A largely helical patch on this bacterial TNase-like domain-containing protein poses a mixed chemical problem. Leucine, valine, isoleucine and proline lie among charged and polar side chains, so a nanobody must cover greasy surface while accommodating groups that prefer water. All structures and outcomes here are model predictions, not experimental results.

Target: MKHVIAFVLLLAVSASAHADFDGRVVKVADGDTVTVLHNREQVRVRLGSIDAPEKRQAFGTRSQQHLSALVFGRTVRVVEDGKDRYGRTIGVLHVQGVNVNREMVRAGMAWAYTDYLNDRLMPVLEIQARVSGTGLWADPHPVAPWQFRRNEAAARRAKKAQN

Starting nanobody: EVQLLESGGGEVQPGGSLRLSCAASGFTFSSSWMHWYRQAPGKQREWVSTILEDGATVYAESVKGRFTISRDNAKNTLYLQMSSLRAEDTAVYYCARSDHKNYQDLVWGQGTLVTVKP

In silico complex, binder last:
């Protein structure tokens, strides 16, 4: 069918052709953000499907240090999953057969943060870390990074309104 | 009230098989995530497997290929088919339920003991 063939070709063209790429991790900014050196270009990569404590937040330094121990100075494979509003590559890091994004959640160093359709194992790994009291889950009342960011934004608005 | 009742535990030889069941009531089973956990003597409770509301399954690496999780929504029953059992599989096995919107809030069953003879 002529119309069906044209439709199939359009779908194939619109599929994102993210080539996975390899690069050496030259910076670990926090528990979910790295800089990868690929072909002499520095690429900022946001680890998809997770949200790590902010550097100013409780457990933020531990989370950053854990990611650094996994990846800093090593060649990782980046499975690219688009870009965010700020131009960061959203991706999944692999090193020596280990899915680093998943490992951050399994170790209690980040929350699972995505709908379950992107990586349906992520919420399961978080449950396991919570049940075991692993990493940040040793705190009985941890604050999620998105809630921490909302709280800081509200405080800034309240301070500005006092003028 | 949410109730989860495990059954099917017992003694088995290495290399043997067992099928565990978990009868569920007091919630909408078909929209819930269901889990198996286990706890060996003196150890922390560990995740074994999860089945999502749409039937998708995930397994701990230590059981992948040997255990099969399944659900029967018509009977409100969760299953764990265990095969190629090893001594390290000896544990109390727990059924657990979570809502996919609040997946971190687990409700536990009472457990069923599985013993794999050395």
């Amino acid at each position: 069918m002529k119309h069906v063939i044209a439709f199939v070709l359009l779908l194939a063209v619109s599929a994102s052709a993210h080539a996975d790429f390899d690069g050496r991790v030259v910076k670990v900014a926090d528990g979910d953000t790295v800089t990868v050196l690929h072909n002499r270009e520095q690429v900022r990569v946001r680890l998809g499907s997770i949200d790590a404590p902010e550097k100013r937040q409780a457990f933020g330094t531990r989370s950053q240090q854990h990611l650094s121990a996994l990846v800093f100075g090593r060649t990782v494979r980046v499975v690219e999953d688009g870009k965010d509003r700020y131009g960061r590559t959203i991706g999944v890091l692999h090193v020596q057969g280990v899915n680093v994004n998943r490992e951050m959640v399994r170790a209690g160093m980040a929350w699972a943060y995505t709908d379950y359709l992107n990586d349906r194992l992520m919420p399961v790994l978080e449950i396991q870390a919570r049940v075991s009291g692993t990493g940040l889950w040793a705190d009985p009342h941890p604050v999620a990074p998105w809630q921490f960011r909302r709280n800081e934004a509200a405080a800034r608005r309240a301070k500005k309104a006092q003028n | 009230e949410v109730q989860l009742l495990e059954s099917g535990g017992g003694e088995v030889q290495p290399g043997g098989s067992l099928r565990l069941s978990c009868a569920a009531s007091g919630f909408t089973f078909s929209s819930s995530w269901m889990h198996w956990y286990r706890q060996a003597p003196g150890k922390q409770r560990e995740w074994v497997s999860t089945i999502l509301e749409d039937g998708a399954t995930v397994y701990a690496e230590s059981v992948k290929g040997r255990f099969t999780i399944s659900r029967d929504n018509a009977k409100n029953t969760l299953y764990l088919q265990m095969s190629s059992l090893r001594a390290e599989d000896t544990a109390v096995y727990y059924c657990a339920r979570s809502d996919h919107k609040n997946y971190q809030d687990l409700v536990w069953g009472q457990g069923t003991l599985v013993t794999v003879k050395p």

Numbering runs sequentially along each chain, not by an antibody scheme. Substitutions are always in the binder, and each variant is compared with the reference, the best design so far.

## Variant 1

Problem: What does E53D+A56T do in CDR2?

Solution: The pair is computed to be favorable and is kept. E53 hydrogen-bonds to target Y116, whereas the shorter D53 forms a salt bridge with target R120. A56 grazes that arginine, and T56 makes no lasting contact. The charge pairing may contribute, but neither substitution is tested alone.

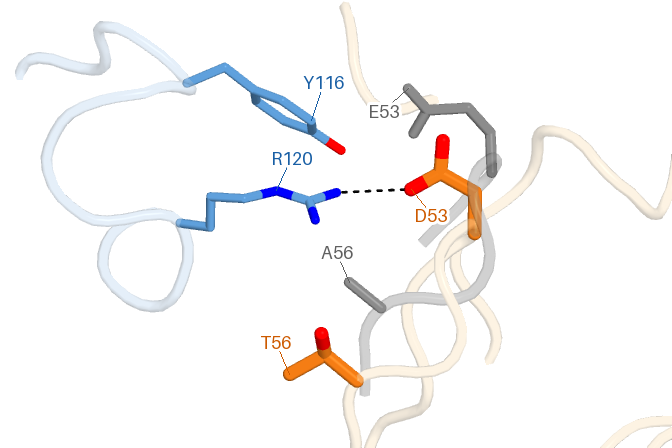
E53D+A56T near target Y116 and R120, with old side chains gray, new ones orange and target residues blue. In every panel, a dashed line is a polar contact in that particular model; the text follows the consensus of the predictions, so the two can differ.

## Variant 2

Problem: How does H100E fare in CDR3?

Solution: It scores above the reference and replaces it. Histidine has no stable partner on the target, while glutamate makes a salt bridge with target R120. Arginine's broad, positive tip can engage several carboxylates, which plausibly explains the gain.

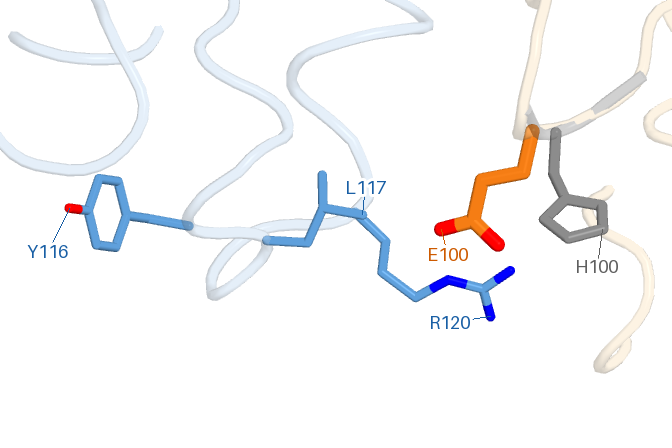
H100E beside target Y116, L117 and R120.

## Variant 3

Problem: What follows from Y103N in CDR3?

Solution: It is predicted to be severely damaging. Tyrosine lies against target T114, P123, E126 and I127 and hydrogen-bonds to E126. The smaller asparagine keeps only P123 and I127, and a new contact between binder W33 and target V124 apparently cannot compensate.

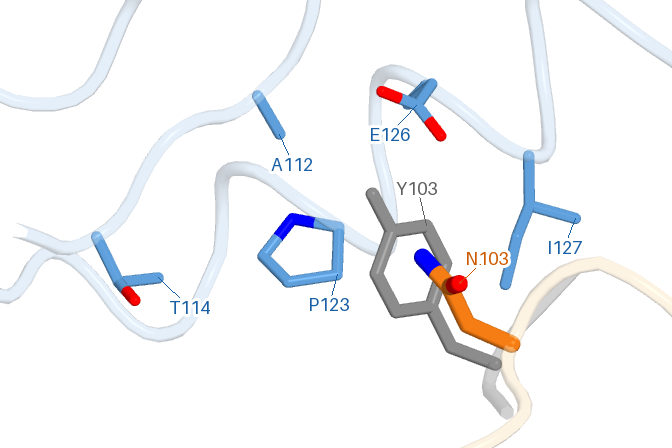
Y103N near target T114, P123, E126 and I127.

## Variant 4

Problem: What about a different ring, with Y103H?

Solution: This scores far below the reference. Histidine only brushes target P123 and I127 and loses the bond to E126, although binder W33 gains target V124. The smaller ring seems to fill this space poorly.

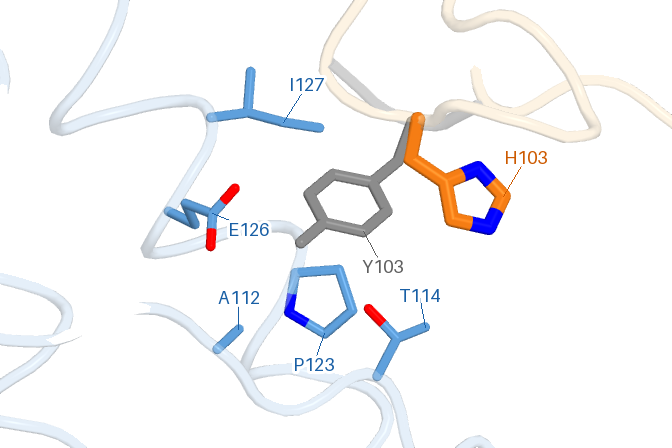
Y103H near target T114, P123, E126 and I127.

## Variant 5

Problem: How does D54Q+Y103I compare?

Solution: It is far inferior by the score, and the complex cannot be modelled reliably. Glutamine lacks the charge that pairs binder D54 with target R120, and isoleucine lacks tyrosine's ring and hydroxyl. Either loss could matter.

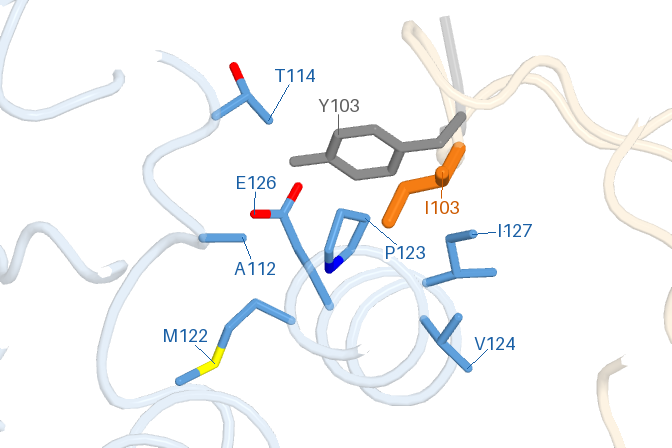
Y103I, with the variant overlaid on the reference pose, near target P123, E126 and I127.

## Variant 6

Problem: What does L106D do in CDR3?

Solution: It is expected to hurt greatly. Leucine rests on target I127, whereas the aspartate variant has no dependable placement. Putting a charge against hydrocarbon probably costs hydration without offering a partner in return.

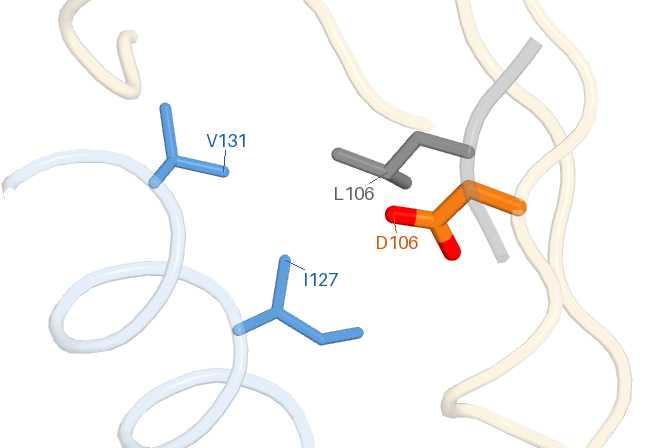
L106D beside target I127 and V131.

## Variant 7

Problem: What happens with T50V in CDR2?

Solution: It is computed to be strongly unfavorable. Both residues touch target V124, so the contacts do not explain the drop. Valine swaps threonine's hydroxyl for a methyl, suggesting that the hydroxyl has some role.

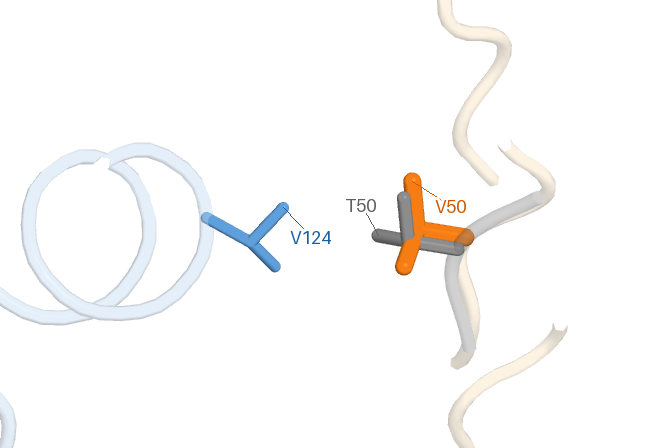
T50V beside target V124.

## Variant 8

Problem: Where does Y103D rank?

Solution: It scores far below the reference, and its binding geometry is uncertain. Aspartate removes the ring covering target P123 and I127, and its negative charge may also repel target E126.

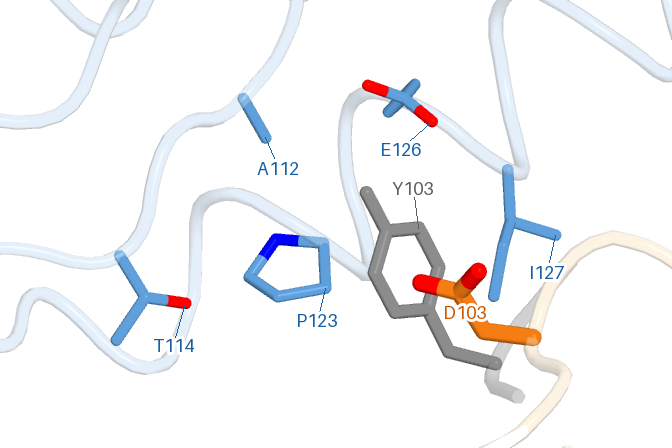
Y103D near target P123, E126 and I127.

## Variant 9

Problem: What is the effect of W33L in CDR1?

Solution: The substitution is predicted to be highly damaging. Tryptophan sits against target P123, and with leucine no trustworthy arrangement emerges. Proline often packs well on a broad aromatic face, which leucine cannot supply.

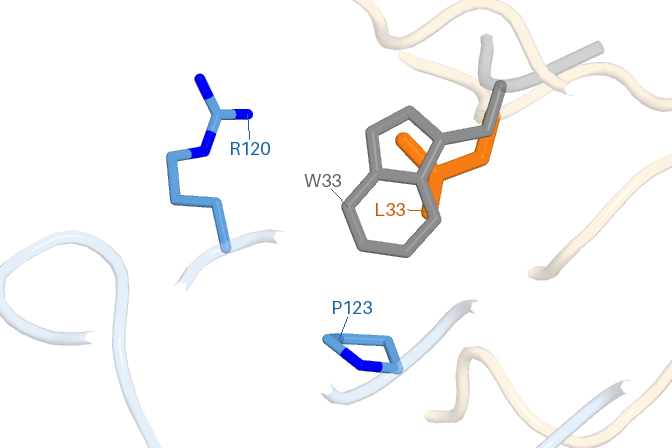
W33L near target R120 and P123.

## Variant 10

Problem: How does V58I fare in CDR2?

Solution: It is inferior by the score. Valine nestles against target L121, while isoleucine merely skims R120, L121 and V124, perhaps fitting awkwardly. Elsewhere, binder W33 gains target Y116 and binder Y103 loses target T114.

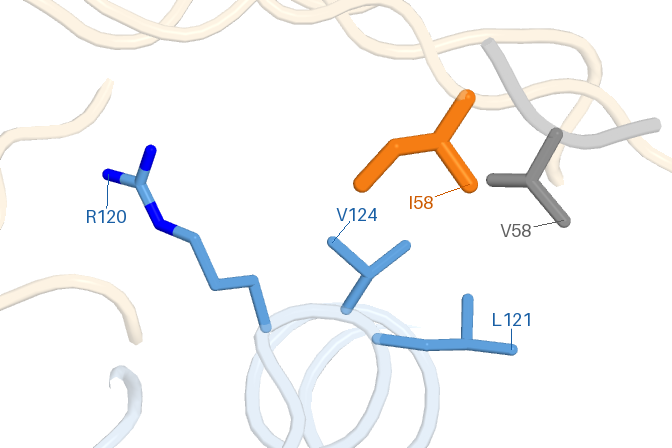
V58I near target R120, L121 and V124.

## Variant 11

Problem: What about V58F?

Solution: It is predicted to be advantageous and joins the reference. Phenylalanine extends valine's contact with target L121 to R120 and V124. Since isoleucine also adds bulk, the ring's flat shape and reach are the likelier explanation.

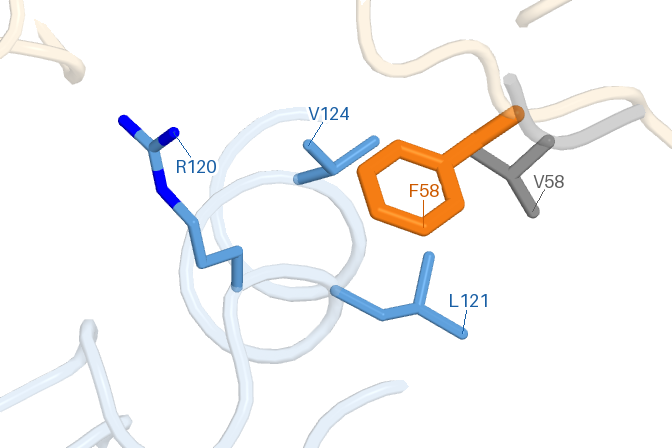
V58F near target R120, L121 and V124.

## Variant 12

Problem: What does Y103H+L106I do?

Solution: The combination is expected to hurt. Here histidine retains tyrosine's contacts, including the hydrogen bond to target E126, and isoleucine still meets target I127. Binder W33 gains target R120 and V124, and binder Q44 gains target S132, but binder F58 loses V124. These shifts offer no clear cause.

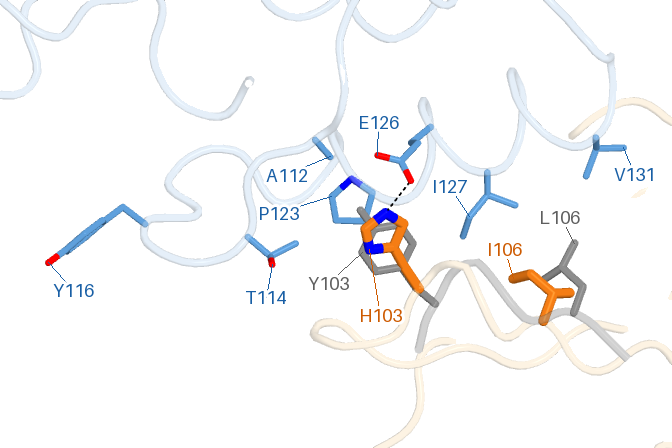
Y103H+L106I near target P123, E126, I127 and V131.

## Variant 13

Problem: How does T50W+E100A compare?

Solution: It is computed to be very unfavorable. Tryptophan spreads from target V124 onto P123 and I127, while alanine gives up glutamate's salt bridge to target R120 and its contact with Y116. Binder Q44 gains target S132, and binder F58 loses V124. Crowding, lost charge or both could be responsible.

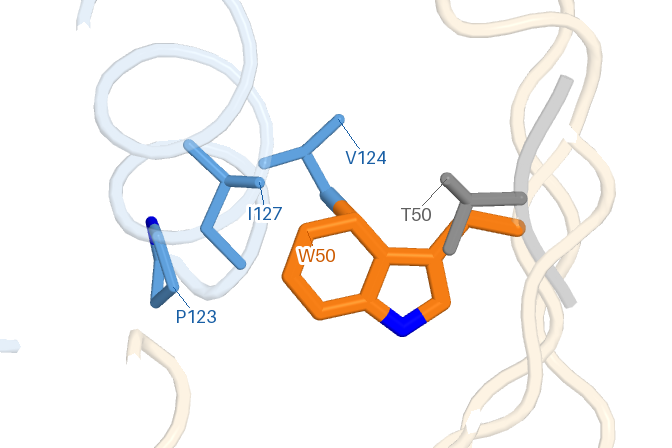
T50W near target P123, V124 and I127.

## Variant 14

Problem: What follows from L52I+L106Y?

Solution: The variant scores below the reference. Position 52 still meets target R120, and position 106 target I127. Binder W33, W47 and Q104 gain target R120, L121 and I127 respectively, while binder Y37 loses target V131 and binder F58 loses target V124. The packing appears to shift, though neither substitution can be singled out.

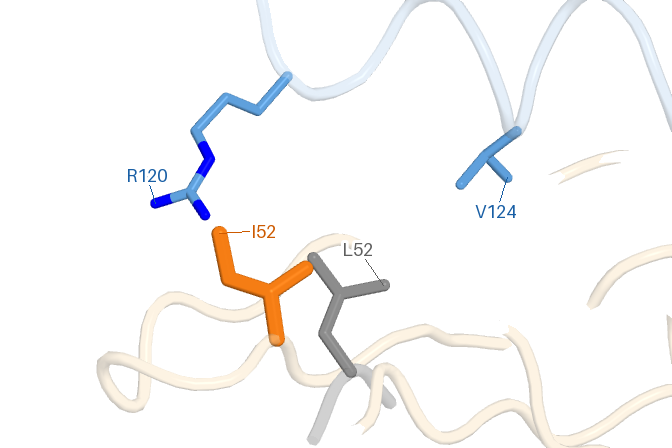
L52I near target R120 and V124.

## Variant 15

Problem: What happens with T50S+Y103N?

Solution: The pair is predicted to be damaging. Serine keeps threonine's contact with target V124, which gains binder W33 and loses binder F58. Asparagine hydrogen-bonds to target E126 and touches I127 but leaves P123, suggesting that the bond alone cannot replace tyrosine, though serine may share the cost.

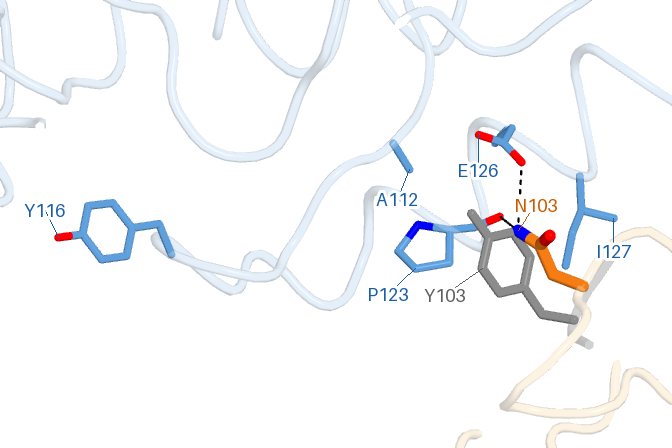
Y103N near target P123, E126 and I127.

## What the predictions favor

The best design is variant 11, carrying E53D+A56T+V58F+H100E. It is far superior to the start by the score, and its interface is modelled with confidence.

Final nanobody: EVQLLESGGGEVQPGGSLRLSCAASGFTFSSSWMHWYRQAPGKQREWVSTILDDGTTFYAESVKGRFTISRDNAKNTLYLQMSSLRAEDTAVYYCARSDEKNYQDLVWGQGTLVTVKP

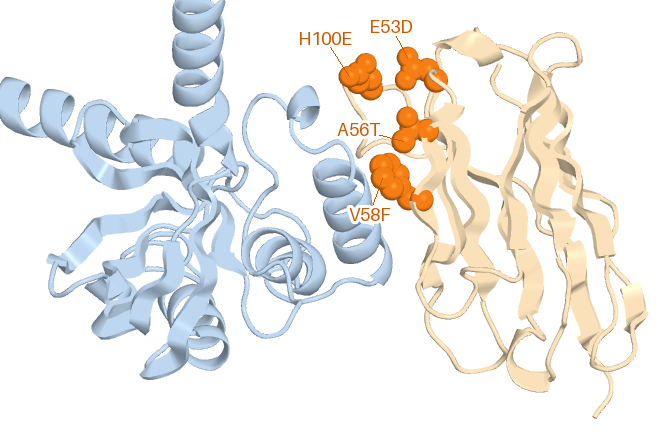
The final complex, with the target pale blue, the binder pale orange and side chains that differ from the start as orange spheres.

The predictions favor acidic side chains at binder positions 53, 54 and 100 around target R120, with L52 packed against it. Along the helical surface they favor aromatics: binder W33 on target P123, F58 across R120, L121 and V124, and Y103 covering P123 and I127 while hydrogen-bonding to E126. Threonine is preferred at binder position 50 and leucine at 106. Binder Q104 and framework residues Y37, Q44, R45, W47 and W108 complete the interface, though none is varied.

The predictions disfavor shrinking binder W33 or Y103, placing aspartate at 103 or 106, and assuming that modest swaps such as T50V or V58I are harmless.